# Antibody Fv substitutions against a Deinococcus helix-turn-helix transcriptional regulator

Target, a helix-turn-helix transcriptional regulator from Deinococcus: MSVKRRSSALSIQEVQYLERLGAHIRALRQAHELGLDELADRAGLHRTHLWKIEKGQLNAGAISYVRLASQLGVAPGELFPAFPLPPDQAQREPS

Starting Fv, numbered sequentially along each chain: VH: EVQLVESGGGLVQPGGSLRLSCAASGYTFTDAIINWVRQAPGKGLEWMGWIDTYDGSPIYADSVKGRFTFSLDTSKSTAYLQMNSLRAEDTAVYYCARDNFDDTLDYWGQGTLVTVSS VL: DIQMTQSPSSLSASVGDRVTITCKASQNINNYLAWYQQKPGKAPKALIYSSSNLQSGVPYRFSGSGSGTDFTLTISSLQPEDFATYYCQQAWSPSFTFGQGTKVEIK

Predicted starting complex, target first:
């Protein structure tokens, strides 16, 4: 399968991966009963950046995710969904 | 305790301008996003956009881009909606509403009526 | 823009009935869906966030479900005070959109 058009950054599979990563971060934040603004402040992130991260609409730098993992009380690897690439049919864990 | 109070509505002629205010109290103003939503008489809700109260960054709905501008006075915990080149179809009740980054408008003002009529 | 289509546009039901309102998104919005109740002459009131979570103070007879493109608001036993118009709203896009509303009439 070839890329149909060169986008500025990401493939469809990479977009789906970021959506899963973001959803996991949101679920952890909500489980800790943290407001988005509070988590962003603790992690040294702009709050609109965290808001986009949770939706998978921002491909942040690795250090941003490390900081989020630290504030959420998980190891950095625990934050990231399983690899290899996400399955063709996504299974969503609702939060 | 959280309150949002809109003001500044009234009767205006087509092509005119009007500035609405949304005064917030009962929370730290810069901790939430302020949304503007309007409702024409007998019609549904129309989202108009929001402004991030921390840095003033706005997002506008296509229907109001270019004619309406959001702004803030954080020292007064107040958001403003500047409406220019008003048309009859802009006649509506205008609400401001808070999003505490939960992707839901959890507190709304009472609304202020703008009537655009010749 | 993400279009939100509600069904039905209006309904009449008796006290005690189970009422179901649906909302369909024009694209996948995950669970970024809120529900609002609006009574005549009043501002809307948030009922449900993130598709299925009740806002504080909302009676348990209200519930929300769905993800992706198809969402449902259910009132398990309709009460007289539930006469209102109900709106869904997507929050997936930074540009939010509302459904057109569903008017619920008692009787």
């Amino acid at each position: 399968m070839s890329v149909k058009r060169r986008s500025s950054a990401l493939s469809i599979q990479e977009v789906q991966y970021l959506e899963r990563l973001g959803a996991h971060i949101r679920a952890l934040r909500q489980a800790h009963e943290l407001g988005l603004d509070e988590l962003a402040d603790r992690a040294g992130l702009h709050r609109t950046h965290l808001w986009k991260i949770e939706k998978g609409q921002l491909n942040a730098g690795a250090i941003s995710y490390v900081r989020l993992a630290s504030q959420l009380g998980v190891a950095p690897g625990e934050l990231f969904p399983a690899f290899p690439l996400p399955p063709d049919q996504a299974q969503r864990e609702p939060s | 305790e959280v309150q949002l109070v809109e003001s500044g509505g009234g009767l205006v002629q087509p092509g005119g301008s009007l500035r609405l205010s949304c005064a917030a109290s009962g929370y730290t103003f810069t901790d939430a996003i302020i949304n503007w939503v309007r409702q024409a008489p007998g019609k549904g809700l129309e989202w108009m956009g929001w402004i991030d109260t921390y840095d003033g960054s706005p997002i506008y709905a296509d229907s109001v881009k270019g004619r309406f501008t959001f702004s803030l006075d954080t020292s007064k915990s107040t958001a403003y909606l500047q409406m220019n080149s008003l048309r009859a179809e802009d006649t509506a009740v205008y609400y401001c509403a808070r999003d505490n980054f939960d992707d839901t408008l959890d507190y709304w003002g009472q609304g202020t009526l703008v009537t655009v009529s010749s | 823009d993400i279009q939100m289509t509600q069904s039905p546009s209006s309904l009449s039901a008796s006290v005690g009935d189970r009422v179901t309102i649906t909302c369909k998104a024009s694209q996948n919005i995950n669970n970024y869906l809120a529900w609002y109740q609006q009574k005549p002459g009043k501002a809307p009131k948030a009922l449900i966030y993130s598709s299925s979570n009740l806002q504080s103070g909302v009676p348990y007879r209200f519930s929300g479900s769905g993800s992706g493109t198809d969402f449902t608001l259910t009132i398990s036993s309709l009460q007289p005070e539930d006469f209102a118009t109900y709106y869904c709203q997507q929050a997936w896009s930074p540009s939010f959109t509302f459904g057109q509303g569903t008017k619920v009439e008692i009787k």

Every structure and binding effect described here is a computational prediction, not a measurement.

## Heavy D31S + heavy D103G + light Y32F

The predicted interface after heavy D31S + heavy D103G + light Y32F is less stable than that of the starting Fv, which remains the reference. Two carboxylates and a phenolic hydroxyl are removed, but neither Fv docks reliably, so contacts cannot explain the decline.

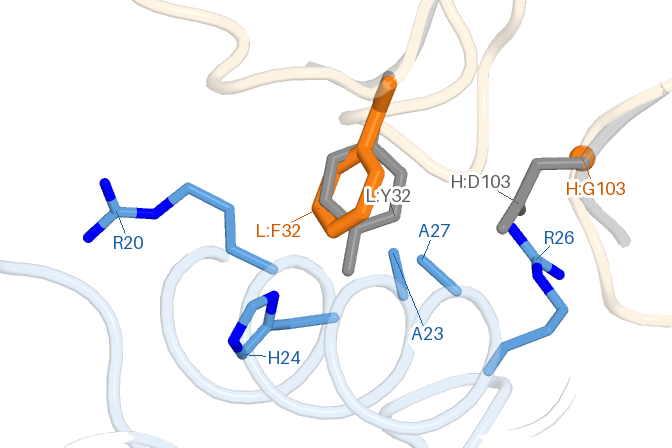
Light Y32F and heavy D103G near target Arg20, Ala23 and Arg26, with the old binder laid onto the new pose, old side chains gray, new ones orange and target residues blue. Only one of the repeated predictions is pictured each time, with dashes for its possible hydrogen bonds; the discussion ignores those that don't recur across predictions.

## Heavy D31Y + heavy D55H + heavy F101Q

Heavy D31Y + heavy D55H + heavy F101Q: probably a worse binder, by prediction. The first two heavy loops each lose an acid, and the third trades a ring for an amide. There is still no dependable binding geometry to interpret, and the reference stays.

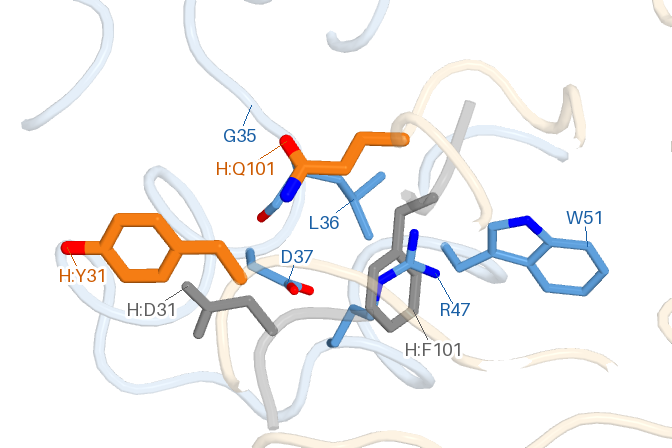
Heavy F101Q and heavy D31Y with target Leu36, Asp37, Arg47 and Trp51.

## Heavy A32H + light W92Y

Following heavy A32H + light W92Y, the Fv is predicted to bind far more strongly, and this design becomes the reference. It now settles into a defined position on the target. Yet heavy His32 only grazes target Arg47 and Thr48, and light Tyr92 only grazes target Lys55. Such faint contacts do not explain the gain, and neither substitution can be credited alone.

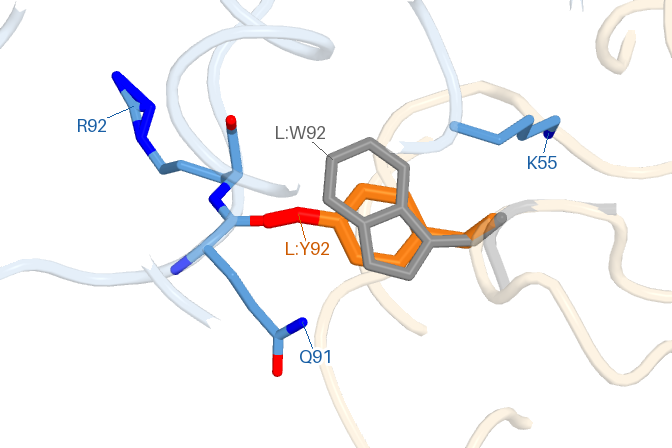
Light W92Y near target Lys55, Gln91 and Arg92, with the old binder laid onto the new pose.

## Heavy S57D + light N30Y + light S93N

When heavy S57D + light N30Y + light S93N enters the reference, predicted binding improves, and all three carry forward. Heavy Asp57 turns a hydrogen bond with target Lys52 into a salt bridge. Two previously idle light positions engage a target helix: Tyr30 lays its ring against target Arg20 and Ala23, and Asn93 hydrogen-bonds to target Glu19.

Elsewhere, heavy Asp102 pairs with target Arg29, and light Asn31 bonds to target Arg26 and Gln30. Together these gains plausibly outweigh heavy Phe101 leaving target Thr48 and Trp51.

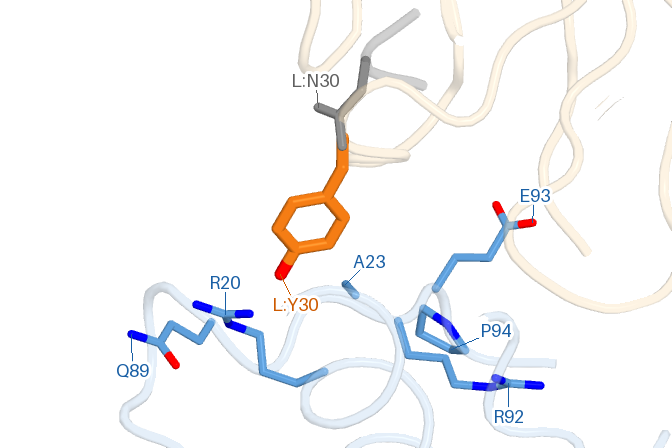
Light N30Y with target Arg20, Ala23, Gln89 and Arg92.

## Heavy D31N + heavy D57N + light F96Y

Assuming the Fv acquires heavy D31N + heavy D57N + light F96Y, the complex is expected to be less stable. The amides resemble the aspartates in shape but lack their charge, and the salt bridges to target Arg47 and Lys52 disappear. Light Tyr96 keeps contact with target Lys55 and adds Trp51, apparently too little compensation. Polar links to target Glu19, Arg29 and Gln30 also go. The reference stands.

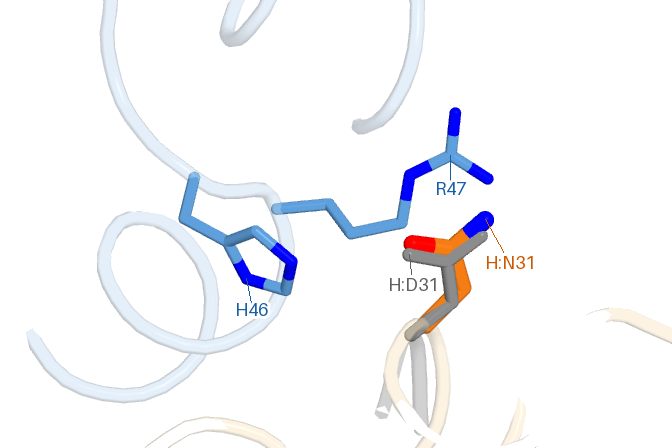
Heavy D31N beside target His46 and Arg47.

## Heavy I33Y + heavy W50Y + light Y30R

The modelled interface after heavy I33Y + heavy W50Y + light Y30R is far less stable, and the design is dropped. In the reference, heavy Ile33 and Trp50 both rest against target Trp51, while light Tyr30 covers target Arg20 and Ala23. The substituted Fv cannot be placed reliably. Reshaping the hydrophobic patch, or bringing a positive charge near target Arg20, could be responsible.

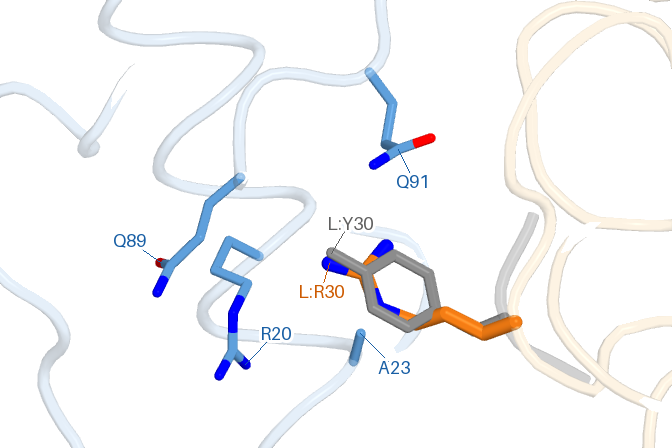
Light Y30R with target Arg20, Ala23, Gln89 and Gln91.

## Heavy D103L + light Y30F + light S50T

Heavy D103L + light Y30F + light S50T: a much worse predicted binder, not retained. Leucine cannot reproduce the salt bridges from heavy Asp103 to target Arg26 and Lys55. Light Phe30 loses the tyrosine's packing, and light Thr50 merely brushes target Gln30 where serine bonded to target Arg26. Much of the hold on this helix goes at once, so the cost of each substitution is unclear.

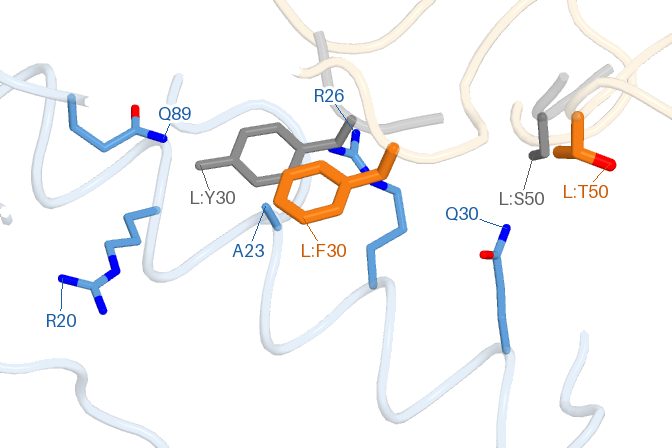
Light Y30F and light S50T with target Arg20, Ala23, Arg26 and Gln30.

## Heavy I33L + light Y92L + light P94S

Following heavy I33L + light Y92L + light P94S, computed binding is far weaker, so the reference holds. Heavy Leu33 still meets target Thr48 and Trp51, and light Ser94 adds a hydrogen bond to target Gln57. However, light Leu92 hardly reaches target Glu19, and the heavy Thr30 backbone releases target His46. Losing the tyrosine's broad packing surface is one possible cause.

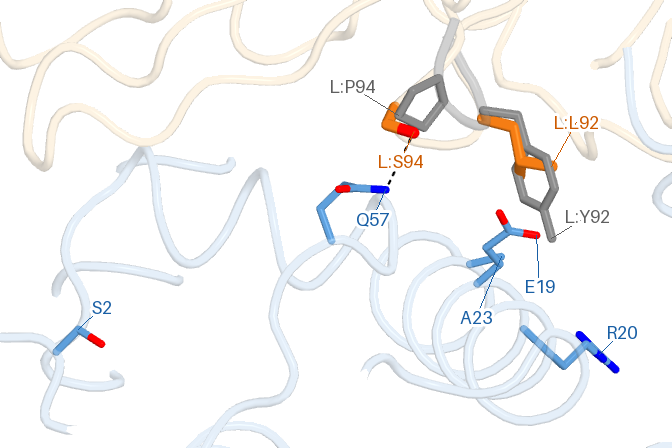
Light Y92L and light P94S with target Glu19, Arg20, Ala23 and Gln57.

## Light Q27H + light Y92N

When light Q27H + light Y92N is introduced, predicted binding weakens, and neither is kept. Light His27 gains packing against target Arg92, in a loop near the chain's end. Light Asn92 loses target Glu19, and light Tyr32 comes off target Ala23. The helix contacts seem to be worth more than the new loop contact.

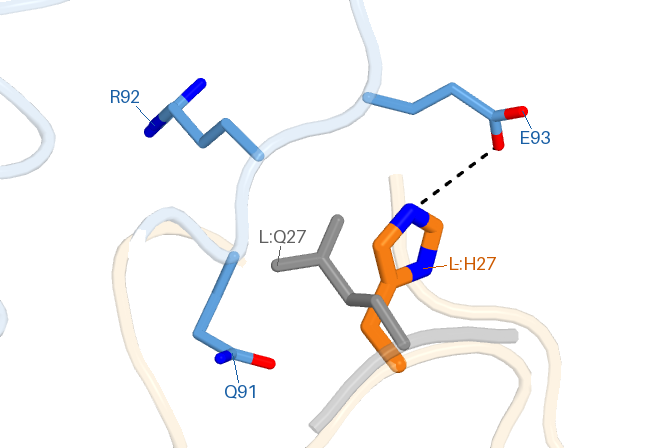
Light Q27H beside target Gln91, Arg92 and Glu93.

## Heavy F101G + light Y92W

Assuming the Fv takes on heavy F101G + light Y92W, the complex is predicted to be far less stable. Glycine removes the ring that lay against target Leu36 and Arg47, and may loosen the third heavy loop. Light Trp92 covers target Glu19 and Ala23, but light Tyr32 and Pro94 lose packing, and heavy Asp31 exchanges its salt bridge for a backbone hydrogen bond. Either substitution could be costly, and both are discarded.

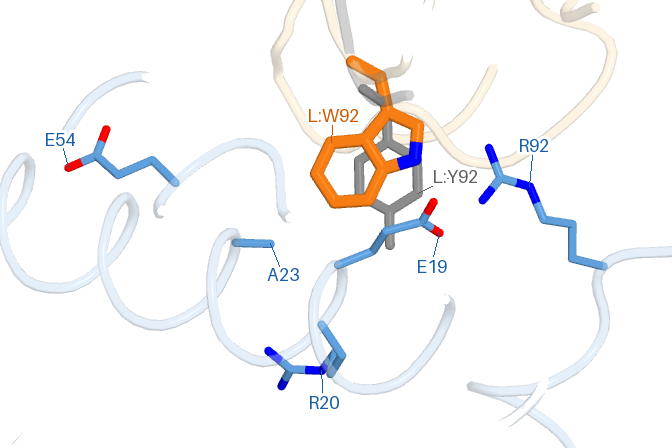
Light Y92W with target Glu19, Arg20, Ala23 and Glu54.

## Heavy Y54L + light Y92S

The computed interface after heavy Y54L + light Y92S is far less stable, leaving the reference in place. Heavy Tyr54 spans target His46 and His49, whereas leucine reaches only the first. Light Ser92 gives up target Glu19, and heavy Thr30 and Asp52 lose their bonds to target His46 and Thr48, respectively. The flat rings probably provide reach that the smaller side chains lack.

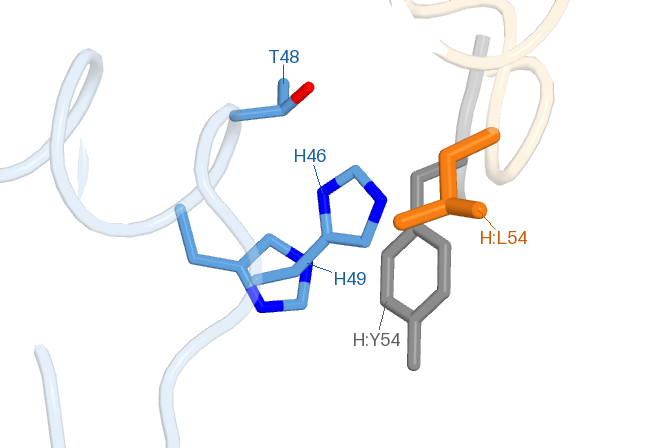
Heavy Y54L with target His46, Thr48 and His49.

## Light Y32F + light A91E

Light Y32F + light A91E: a better predicted binder, and the new reference. Light Phe32 stays against target Ala23 and Arg26, though without a hydroxyl it no longer bonds to the target Glu54 backbone. Light Glu91 keeps alanine's backbone hydrogen bond to target Lys55 and adds a salt bridge. That pairing plausibly offsets both the missing bond and the separation of heavy Asp102 from target Arg29, although neither substitution is tested alone.

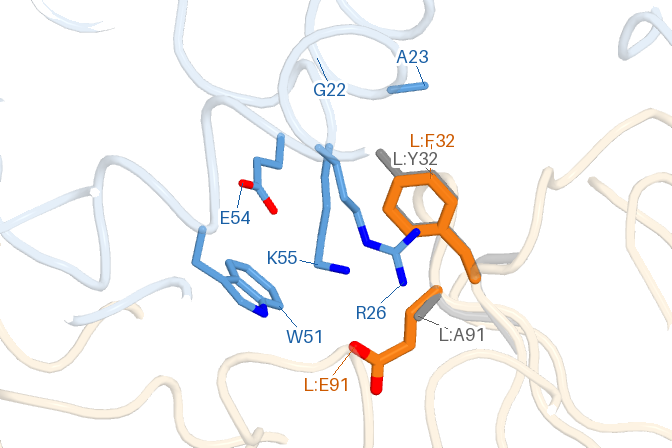
Light Y32F and light A91E with target Ala23, Arg26, Glu54 and Lys55.

## Heavy D31S + light P94A

Following heavy D31S + light P94A, the Fv is predicted to bind about as strongly as before, and the reference is unchanged. Heavy Ser31 replaces the salt bridge to target Arg47 with hydrogen bonds, and light Ala94 still meets target Gln57. Heavy Asp103 loses both its salt bridges, but heavy Asp102 regains target Arg29 and heavy Phe101 regains target Thr48 and Trp51. The exchanges appear to cancel.

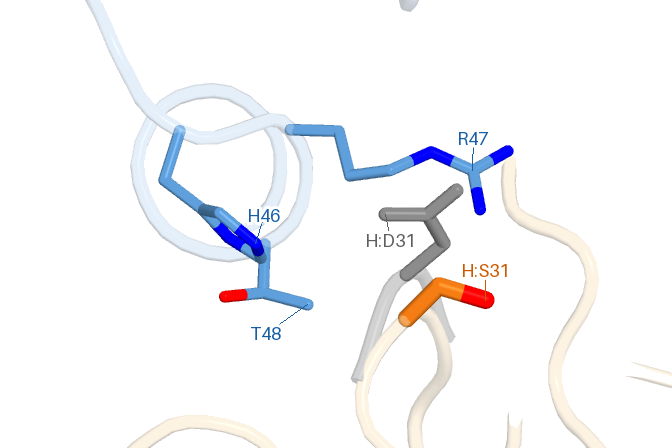
Heavy D31S with target His46, Arg47 and Thr48.

## Heavy D31S + heavy D103G

When heavy D31S + heavy D103G enters the reference, modelled binding weakens sharply, and the pair is rejected. Heavy Ser31 now touches target Arg47 without bonding to it, and heavy Gly103 cannot bridge target Arg26 and Lys55. Light Glu91 switches its salt bridge from target Lys55 to Arg26.

Since the serine is tolerated in the preceding design, suspicion falls on the glycine. That design also loses the heavy Asp103 bridges, so nearby negative charge or loop shape may matter more than those exact pairings.

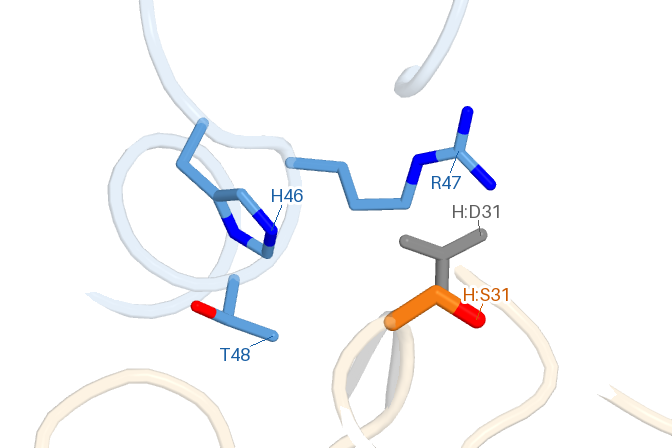
Heavy D31S beside target His46, Arg47 and Thr48.

## Light Y92N + light F96D

Assuming the Fv acquires light Y92N + light F96D, the complex is expected to be far less stable. Light Asn92 only skims target Glu19, light Asp96 abandons the phenylalanine's contacts with target Trp51 and Lys55, and the Fv shifts on the target. Despite the nearby lysine, light position 96 seems to need an aromatic surface more than a charge. The reference stays.

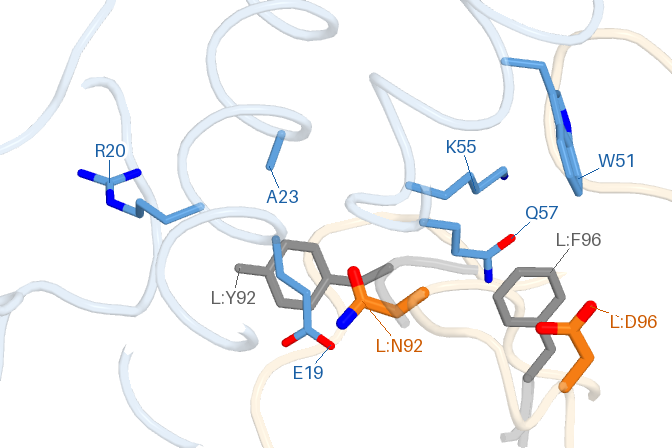
Light Y92N and light F96D with target Glu19, Trp51, Lys55 and Gln57.

## Heavy D31S + light F96L

The predicted interface after heavy D31S + light F96L is less stable, and the design is set aside. Light Leu96 makes no lasting contact with the target, suggesting that hydrophobicity alone cannot replace the ring. Heavy Ser31 again lacks the salt bridge to target Arg47, and light Asn31 releases target Arg26 and Gln30. Added heavy-chain packing apparently does not make up the difference.

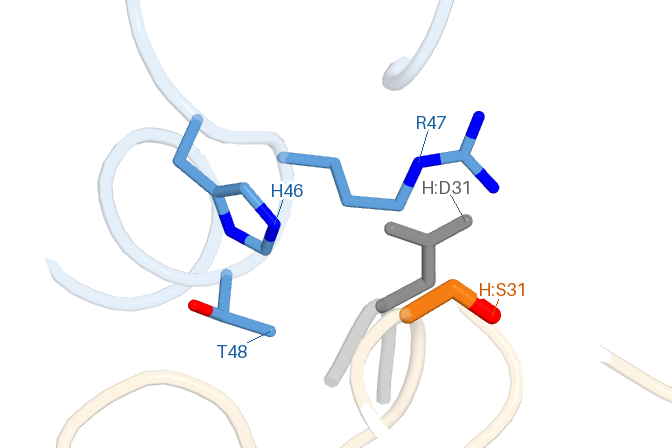
Heavy D31S near target His46, Arg47 and Thr48.

## Heavy F101L + light Q55F

Heavy F101L + light Q55F: computed to be a worse binder, and not carried forward. Heavy Leu101 keeps target Leu36 and adds target Arg47, Thr48 and Trp51, while light position 55 has no stable target contact before or after. The cost may lie elsewhere: heavy Asp31 and light Glu91 lose their salt bridges, and light Asn93 loses its bond to target Glu19.

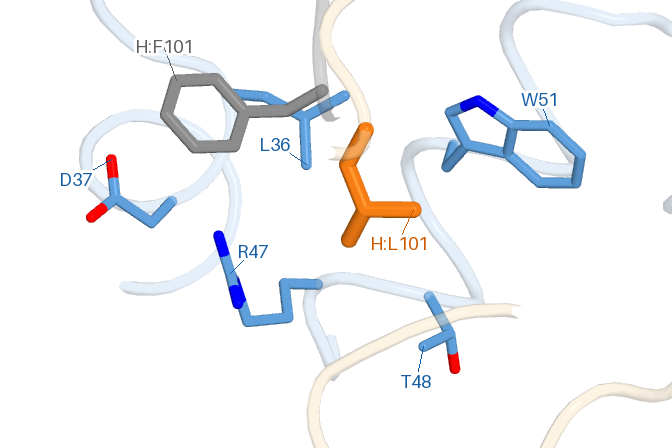
Heavy F101L with target Leu36, Arg47, Thr48 and Trp51.

## The resulting Fv

The best design carries heavy A32H + S57D and light N30Y + Y32F + A91E + W92Y + S93N. It has a confidently modelled interface and is predicted to bind far better than the start.

Final sequence: VH: EVQLVESGGGLVQPGGSLRLSCAASGYTFTDHIINWVRQAPGKGLEWMGWIDTYDGDPIYADSVKGRFTFSLDTSKSTAYLQMNSLRAEDTAVYYCARDNFDDTLDYWGQGTLVTVSS VL: DIQMTQSPSSLSASVGDRVTITCKASQNIYNFLAWYQQKPGKAPKALIYSSSNLQSGVPYRFSGSGSGTDFTLTISSLQPEDFATYYCQQEYNPSFTFGQGTKVEIK

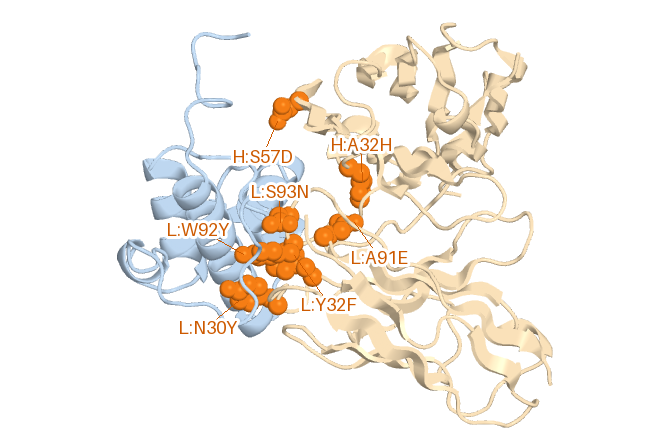
The whole final complex, with the target pale blue, the binder pale orange and side chains that differ from the start as orange spheres.

## What this target wants from a binder

The predictions favor acids facing the target's basic residues: heavy Asp52, Asp55 and Asp57 around target Lys52, heavy Asp103 at target Arg26 and Lys55, and light Glu91 at that same Lys55. Heavy Asp31 pairs with target Arg47, though serine is tolerated in one combination.

For packing, they favor heavy Ile33, heavy Trp50 and light Phe96 around target Trp51, heavy Tyr54 across target His46 and His49, and heavy Phe101 on target Leu36. The target helix spanning Glu19 to Gln30 suits rings at light 30 and 32, tyrosine at light 92, and small hydrogen-bonding side chains at light 31, 50 and 93.

Because the substitutions come in groups, these preferences are inferences. The predictions argue against neutralizing heavy Asp57 or Asp103, replacing the rings at heavy 54 and 101 or light 92 and 96 with nonaromatic side chains, and gaining packing at the expense of several polar contacts.